# Designing a nanobody against a Veillonella OmpH-like protein

The target is an outer membrane protein with an OmpH-like domain, from an unclassified Veillonella; the sequence used may represent just one domain.

Target sequence: MKSMWKRMATGAMMVCALGLVAGCGSSEKVGVVNTEKLVQESQKAKDINKEMEAKQKEVTDRLAQVQGTQTEEQFQQTQLNAQQELQIYGQAKGKEFKAYVESNIQAVAKEKELTVVANDQAIVSGGIDITEDVLKKMNESASSGETSK

The binder is a nanobody of 124 residues, numbered sequentially along its chain rather than by an antibody scheme.

Starting sequence: QVQLVESGGGSVQAGGSLRLSCAASGSISSNYAMAWFRQAPGKGREGVAVIGSKPKYADAVKGRFTISQDNAKNTLYLQMNSLKPEDTAMYYCAAAEPLGLGGNVLEQFLYAYWGQGTQVTVSS

Backbone model:
């Protein structure tokens, strides 16, 4: 069962497998990142949590102001609308955070010439831990107070 | 599209137990972080438990609540034991998309999918 592809692939891979090129298996650079730590310790996540708390308080205060002026049915509808408003707000903040983290991971990976970056939960052992480098870069950007929106 | 429906809420005396269920529809893989959140009247929504690569719990419920999942039935559970009046809240099931940021973290802004909630009331 030999094909032209097997012959060509076998020849090239046997050269690498024999170790005739010392750097064949050692040139790949894999980064690992603890994304849980980035969420828990980044200033960006703290700022988003503060914004989420402020939004929740704003909504809760509005509900309290109208509760005495609405029927039970009207208030239930107002509560449902408020819940939807909070969900949409939270989704937008989640997208903002994910984009922010991904951008900073990409920047660190480029600086360190990494081939790929994986979550540390997906790696049994090995890899270059970039968690603190990413966290530091994220915290430097957050302190700048980006307001271009 | 993921849809989440909670059930199993109700009224119970302090010290009692309830089991909440969350039926998920759509394609939910084992890589989705699934969590329970709760919101008491006049308070913000807070994380209760998450089941991603391993379970995590809020300090207030550790040792009393157990999160579990039945992947064959696409169902998330929350076993709540030794219930206290302070556990009174609307309980929500939530799921984070598998972009690697939501697993094992009880931050609500990381959860894209939410159920409508089920009420739990614990009387003293």
């Amino acid at each position: 069962m030999k094909s032209m592809w097997k012959r060509m692939a076998t020849g090239a891979m046997m050269v690498c497998a024999l170790g005739l090129v010392a750097g064949c298996g050692s040139s790949e650079k894999v980064g690992v990142v603890n994304t849980e730590k980035l969420v828990q310790e980044s200033q960006k996540a703290k700022d988003i949590n503060k914004e989420m708390e402020a939004k929740q308080k704003e909504v809760t205060d509005r509900l309290a102001q109208v509760q005495g002026t609405q029927t039970e049915e009207q208030f239930q509808q107002t509560q449902l609308n408020a819940q939807q408003e909070l969900q949409i707000y939270g989704q937008a903040k989640g997208k903002e955070f994910k984009a922010y983290v991904e951008s900073n991971i990409q920047a660190v990976a480029k600086e360190k010439e990494l081939t790929v970056v994986a979550n540390d939960q997906a790696i049994v052992s090995g890899g270059i831990d970039i968690t603190e480098d990413v966290l530091k870069k994220m915290n430097e950007s957050a302190s700048s107070g980006e307001t271009s929106k | 599209q993921v849809q989440l429906v909670e059930s199993g809420g109700g009224s119970v005396q302090a010290g009692g137990s309830l089991r909440l269920s969350c039926a998920a529809s759509g394609s939910i893989s084992s890589n989705y972080a699934m969590a329970w959140f709760r919101q008491a009247p006049g308070k913000g929504r807070e994380g209760v438990a998450v089941i991603g690569s391993k379970p995590k719990y809020a300090d207030a419920v550790k040792g009393r609540f157990t999160i579990s999942q039945d992947n064959a039935k696409n169902t998330l559970y929350l076993q709540m034991n030794s219930l206290k009046p302070e556990d009174t809240a609307m309980y929500y099931c939530a799921a984070a998309e598998p972009l690697g940021l939501g697993g094992n973290v009880l931050e609500q802004f990381l959860y894209a999918y939410w159920g409508q909630g089920t009420q739990v009331t614990v009387s003293s």

The site is mostly helical. It offers nonpolar side chains such as V39, I48, M52 and F97, alongside polar ones such as E36, N49, Q91 and K98. The starting nanobody, our initial lead, meets it mainly through its CDR3 loop. All structures and outcomes here are model predictions, untested by experiment.

## 1. F109→W

Problem: Binder F109, in CDR3, lies against target A45, I48, N49, M52 and F97. What does a larger ring do?

Solution: The modelled interface improves. Tryptophan keeps the nonpolar contacts, reaches target G90 and K93, and hydrogen-bonds to N49. Its broader ring and NH donor plausibly suit this greasy patch with a polar edge. Elsewhere, binder Y92 and N104 gain hydrogen bonds to target Q83 and E36, while binder G100 and E107 lose theirs to target N119 and N49. This variant becomes the current lead.

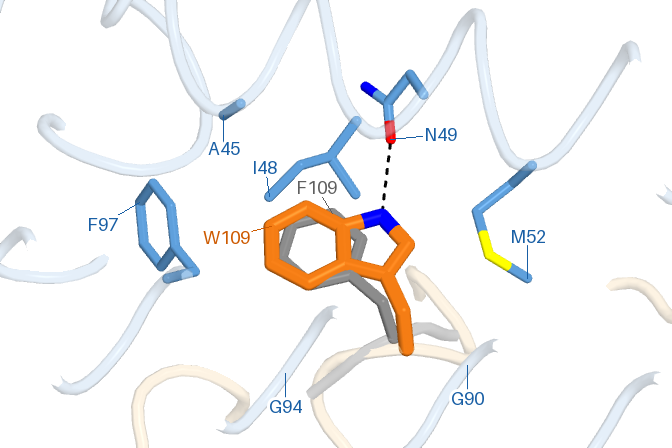
F109→W near target I48, N49, M52 and F97, with the old side chain gray, the new one orange and target residues blue. In every panel, a dashed line is a polar contact in that particular model; the text counts only contacts that most of the models share.

## 2. Y111→N

Problem: Binder Y111, also in CDR3, only grazes target Q91. How does a small amide fare there?

Solution: The variant is far less likely to bind, by the model, which cannot place it reliably. So faint a contact does not explain the loss; perhaps tyrosine's nonpolar bulk supports the loop. The lead keeps Y111.

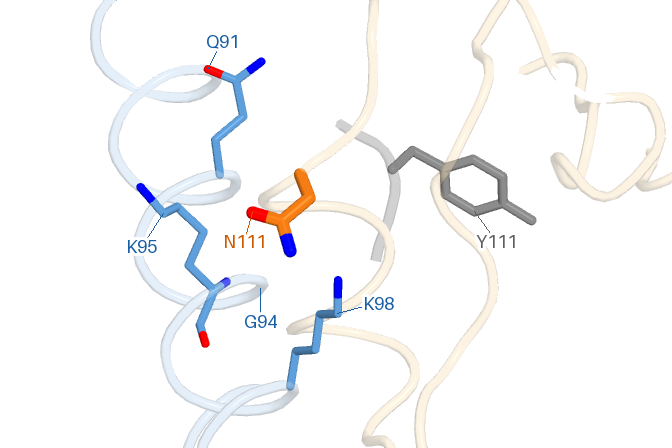
Y111→N laid onto the earlier design's pose, near target Q91, G94, K95 and K98.

## 3. Y111→K

Problem: What about lysine, long and positively charged, at the same position?

Solution: Predicted affinity is much lower, and the lead stands. The light touch on target Q91 gives way to an uncertain placement. Charge may be unwelcome near target K95, but neutral asparagine also fares badly, so lost hydrophobic character is the broader inference.

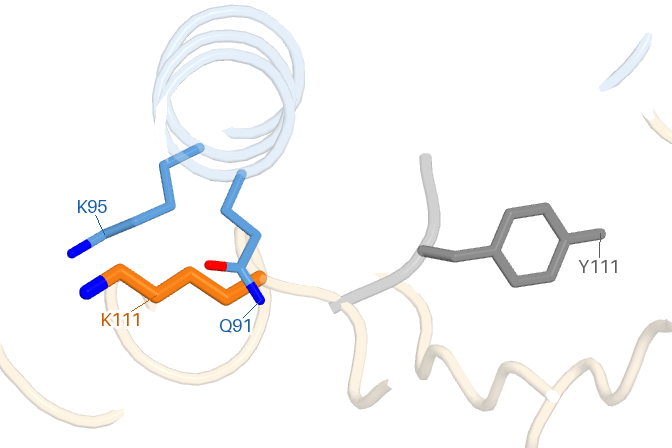
Y111→K laid onto the earlier design's pose, beside target Q91 and K95.

## 4. G100→Y + Y111→M + A112→D

Problem: What follows when CDR3 gains a ring at 100, a methionine at 111 and an acid at 112?

Solution: Predicted affinity is higher, and all three substitutions enter the lead. Where glycine skimmed target T35 and N119, Y100 rests against target F97 and K98 and hydrogen-bonds to E102. Binder M111 still brushes target Q91, and D112 keeps the backbone hydrogen bond to it. Binder L101 loosens from target T35, and binder N104 leaves target E36. Tyrosine's added surface is an appealing explanation, but no substitution is isolated.

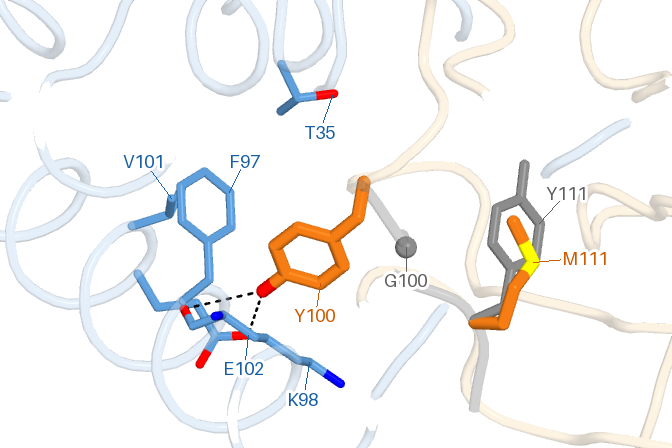
G100→Y and Y111→M, with target T35, F97, K98, V101 and E102.

## 5. W109→G

Problem: What happens when binder position 109 has no side chain?

Solution: The modelled interface deteriorates sharply, and no dependable complex emerges. Glycine can replace neither the ring's contacts with target I48, M52 and F97 nor its hydrogen bond to N49, and it may loosen the loop. W109 stays, apparently as an anchor.

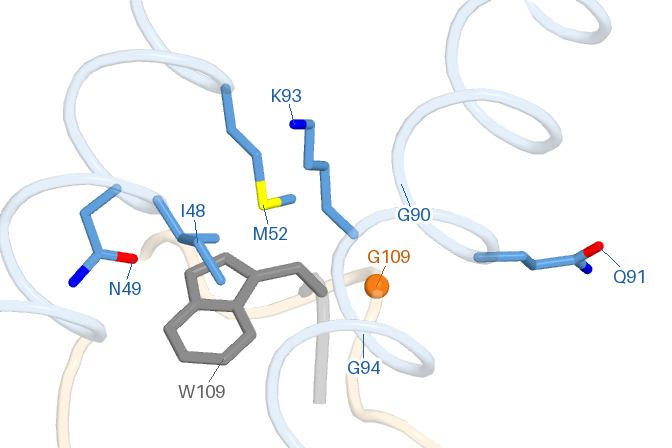
W109→G, with target I48, N49, M52 and G90.

## 6. E97→D + P98→Y + W109→I

Problem: How does CDR3 respond to a shorter acid, a tyrosine for proline and a branched side chain at 109?

Solution: By the model, binding becomes much less likely, so the lead is unchanged. Binder D97 lacks E97's salt bridge to target K98, and Y98 just reaches target N119, where proline had no lasting contact. I109 meets only target M52 and G94. The nanobody repositions, losing its framework contacts from R45 and W114 to target Q87, and that of Q108 to target M52. Isoleucine probably covers too little of the patch, though the other substitutions may share responsibility.

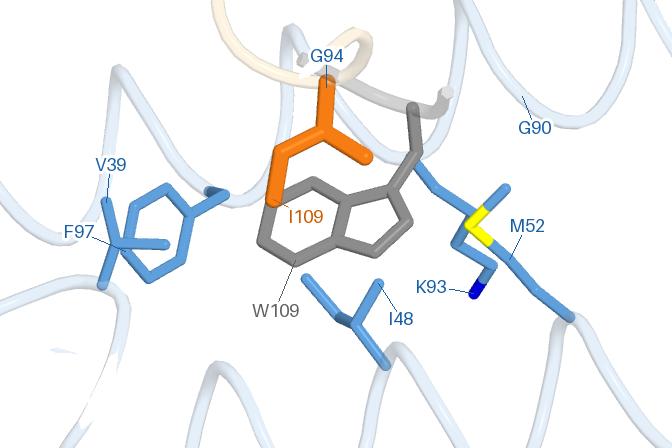
W109→I, with target I48, M52, G94 and F97.

## 7. K56→N + Y100→V + W109→F

Problem: What comes of neutralizing K56 in CDR2 while shrinking the side chains at 100 and 109?

Solution: Predicted affinity drops, and the lead is retained. Binder K56 lightly touches target E36 and Q40; N56 grazes only E36. V100 trades target F97, K98 and E102 for V33, T35 and A118. F109 keeps most of the nonpolar patch and forms a backbone hydrogen bond with target G94, but lacks the one to N49. The binder settles differently, and its R45 releases target Q87. The larger rings may fit better, though their effects are not separated.

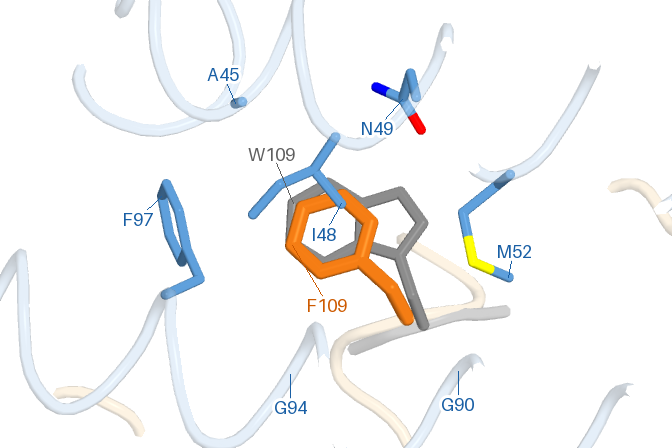
W109→F, with target A45, I48, N49, M52 and F97.

## 8. Y100→F + G102→L + W109→N

Problem: Suppose CDR3 loses a hydroxyl at 100, gains leucine at 102 and takes an amide at 109. What results?

Solution: The modelled interface deteriorates greatly, and nothing is carried forward. Binder F100 merely skims target T35 and E102, without tyrosine's hold on F97 and K98. L102 loses glycine's faint contacts with target T35, E36, N119 and Q121. N109 rests only on target G90. In the altered pose, binder R45 and Q108 leave target Q87 and M52. A small polar group seems poorly matched to the patch around 109, although it does not act alone.

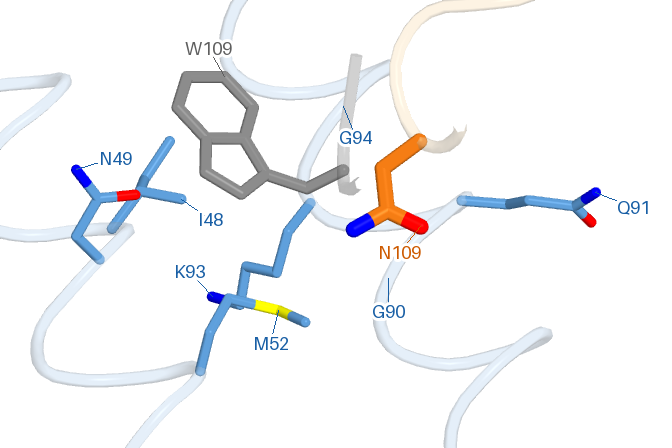
W109→N, with target I48, N49, M52 and G90.

## 9. G102→F + G103→Y + W109→G

Problem: What if the aromatic bulk of CDR3 moves from 109 to its neighboring glycines at 102 and 103?

Solution: Predicted affinity falls steeply, leaving the lead in place. In the lead, binder G102 lies loosely by the target and G103 makes a backbone hydrogen bond to target E36; the variant has no trustworthy pose. W109→G alone does comparable damage, so we learn only that the new rings do not rescue it.

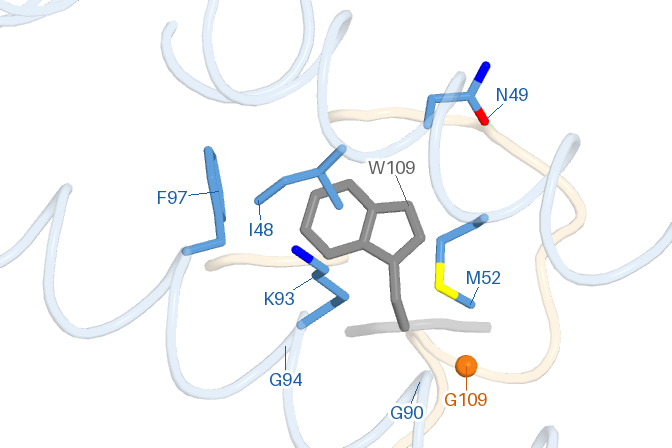
W109→G, with target I48, M52, G90 and F97.

## 10. G102→L + Q108→N + W109→N

Problem: How do leucine at 102 and adjacent asparagines at 108 and 109 perform in CDR3?

Solution: This variant is far less likely to bind, by the model, and is set aside. Binder Q108 and W109 both lean on target M52 in the lead, and shorter amides may not reach it. With the new placement unresolved, that remains an inference, and leucine's role is unknown.

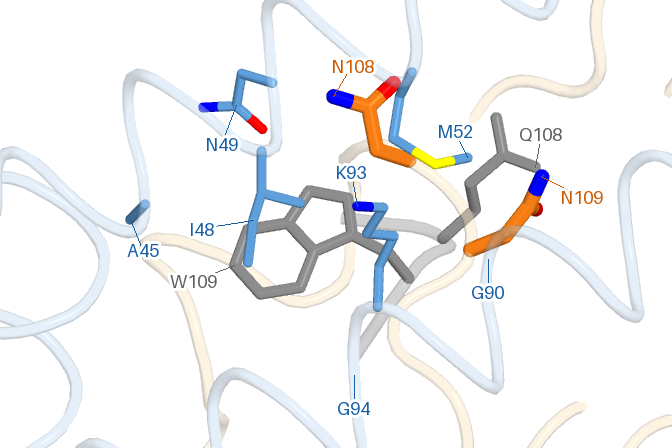
W109→N and Q108→N laid onto the earlier design's pose, near target I48, N49 and M52.

## 11. E107→L + W109→F + D112→A

Problem: What is the effect of removing two CDR3 acids while restoring phenylalanine at 109?

Solution: The modelled interface deteriorates severely, with no credible pose, and the lead holds. In the lead, binder E107 only brushes target N49, W109 hydrogen-bonds to it, and D112 bonds to target Q91 through its backbone. Both F109 and A112 occur in the starting design, which suggests trouble from L107 or from the combination.

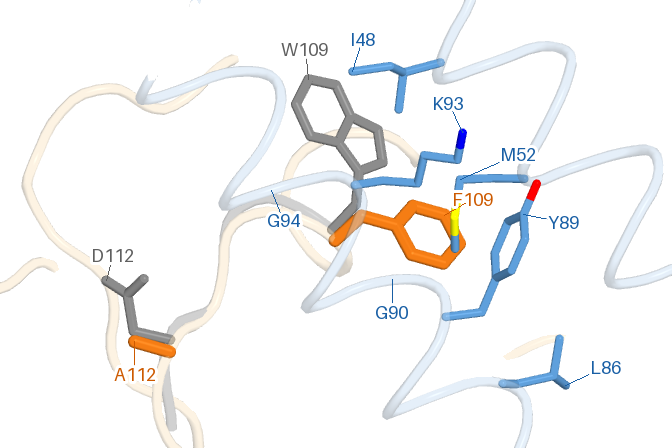
W109→F and D112→A laid onto the earlier design's pose, near target I48, M52, Y89 and G90.

## 12. N31→S

Problem: What does a smaller polar side chain do in CDR1?

Solution: Predicted affinity is essentially unchanged. Neither asparagine nor serine at binder position 31 keeps a persistent contact with the target, which probably explains the indifference. The lead keeps N31.

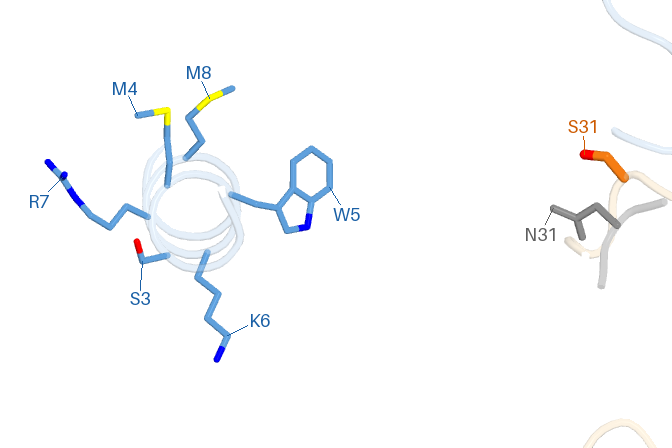
N31→S, with target residues S3 through M8.

## 13. G26→R + S30→Y + S53→R

Problem: How do larger side chains in CDR1 and CDR2 affect the design?

Solution: The modelled interface is about as good as before, so the lead stays. Binder positions 26 and 30 have no stable target contact before or after. S53 hydrogen-bonds to target Q121, whereas R53 lies against that residue and bonds to its backbone. Trading one peripheral interaction for another appears to matter little.

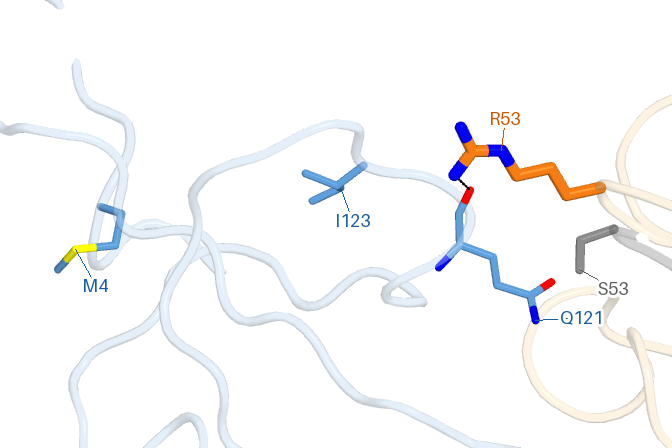
S53→R, with target M4, Q121 and I123.

## 14. N31→S + G102→L + W109→F

Problem: What happens when the CDR1 serine accompanies leucine at 102 and phenylalanine at 109?

Solution: The model makes binding far less likely and finds no settled arrangement; the lead is kept. N31→S is neutral alone, and F109, though unable to donate tryptophan's hydrogen bond to target N49, is compatible with docking in other designs. Suspicion falls on L102, which might crowd the loop near target T35 and E36, but it is never tested alone.

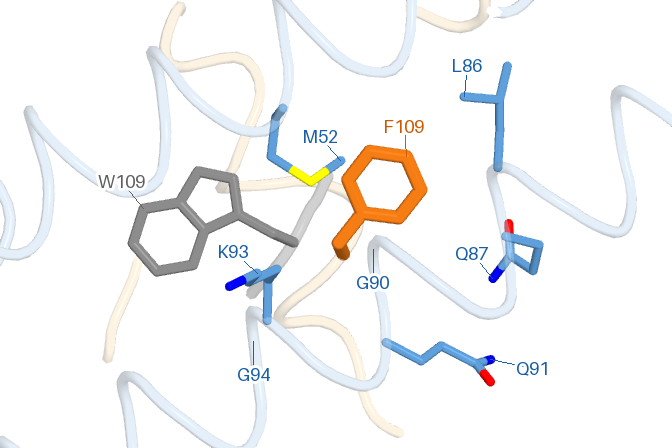
W109→F, with target M52, Q87, G90 and G94.

## 15. M111→R

Problem: Binder M111 makes only slight contact with target Q91. How does arginine compare?

Solution: Predicted affinity is far lower, and the pose becomes uncertain, so M111 remains. The contacts offer little explanation. Still, tyrosine and methionine are tolerated here while asparagine, lysine and arginine are not, suggesting a need for largely nonpolar bulk. Repulsion from target K95 could add to the cost of a positive charge.

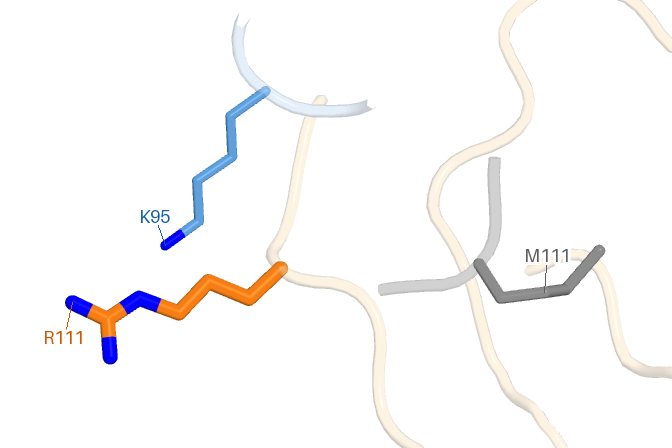
M111→R laid onto the earlier design's pose, beside target K95.

## 16. P55→T + P98→E + L101→S

Problem: What follows from replacing prolines in CDR2 and CDR3, together with a CDR3 leucine, by polar residues?

Solution: The modelled interface improves, making this variant the current lead. Binder position 55 remains without a regular target contact, E98 newly brushes target Q121, and S101 grazes target E36 where leucine grazed T35. The clearer gains lie nearby: binder Y100 now also rests on target T35 and V39, and binder V105 on target Q40. The substitutions may let CDR3 seat more closely, but none can be credited individually.

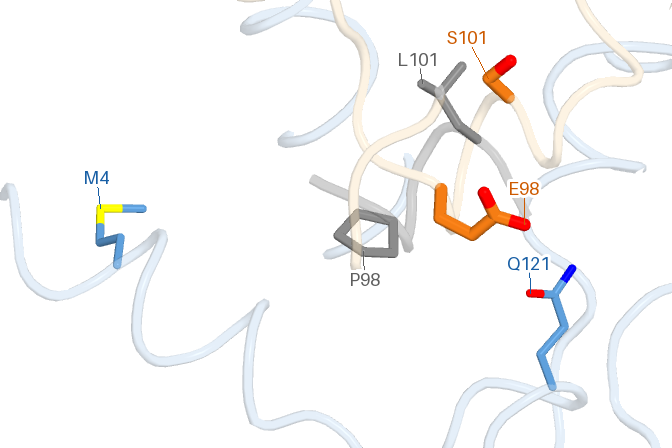
L101→S and P98→E, with target M4 and Q121.

## 17. W109→G

Problem: With the loop revised, what does glycine at binder position 109 do?

Solution: Predicted affinity again drops drastically, and the model cannot dock the variant convincingly. In the lead, W109 spans target V39, A45, I48, M52, G90 and F97 and hydrogen-bonds to N49. The other contacts apparently cannot compensate for its removal, so it stays.

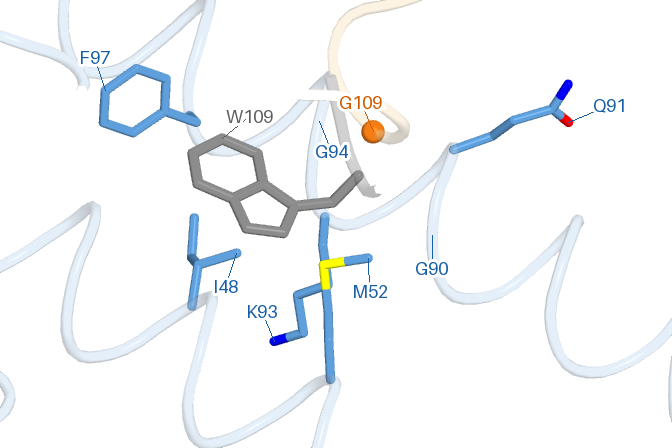
W109→G, with target I48, M52, G90 and F97.

## What this target wants from a binder

The best design is variant 16, which carries P55→T + P98→E + G100→Y + L101→S + F109→W + Y111→M + A112→D. Its predicted affinity is far higher than at the start, and its interface is modelled with confidence.

Final sequence: QVQLVESGGGSVQAGGSLRLSCAASGSISSNYAMAWFRQAPGKGREGVAVIGSKTKYADAVKGRFTISQDNAKNTLYLQMNSLKPEDTAMYYCAAAEELYSGGNVLEQWLMDYWGQGTQVTVSS

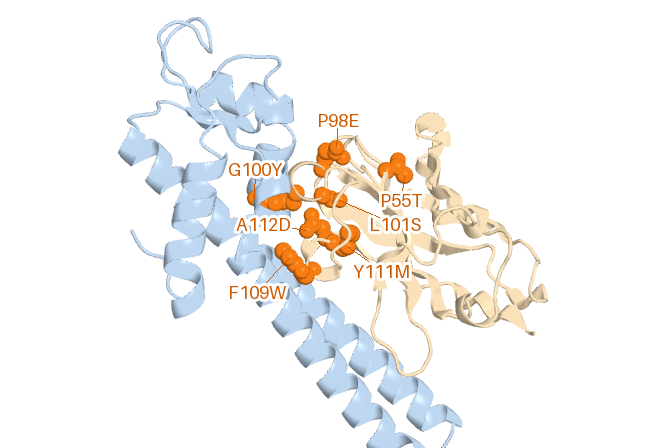
The whole final complex, with the target pale blue, the binder pale orange and side chains that differ from the start as orange spheres.

The predictions favor a CDR3 built around two aromatic side chains. The best supported is tryptophan at 109, covering the target's I48, M52 and F97 patch and hydrogen-bonding to N49. Tyrosine at 100, never tested alone, covers target T35, V39, F97, K98 and V101. Binder V105 and L110 add nonpolar contact with target V39, and Q108 with target M52.

Polar groups surround this core. Binder E97 and D112 form salt bridges with target K98, and D112's backbone bonds to target Q91. Binder N104 and the backbone of L99 hydrogen-bond around target T35 and E36, while framework residues R45 and W114 hold target Q87.

The predictions disfavor small side chains at binder position 109, and asparagine or positive charge at 111, where methionine or tyrosine serves. Keeping glycine at 102 is prudent, although it is only ever replaced alongside W109. The CDR1 substitutions tried offer no predicted gain.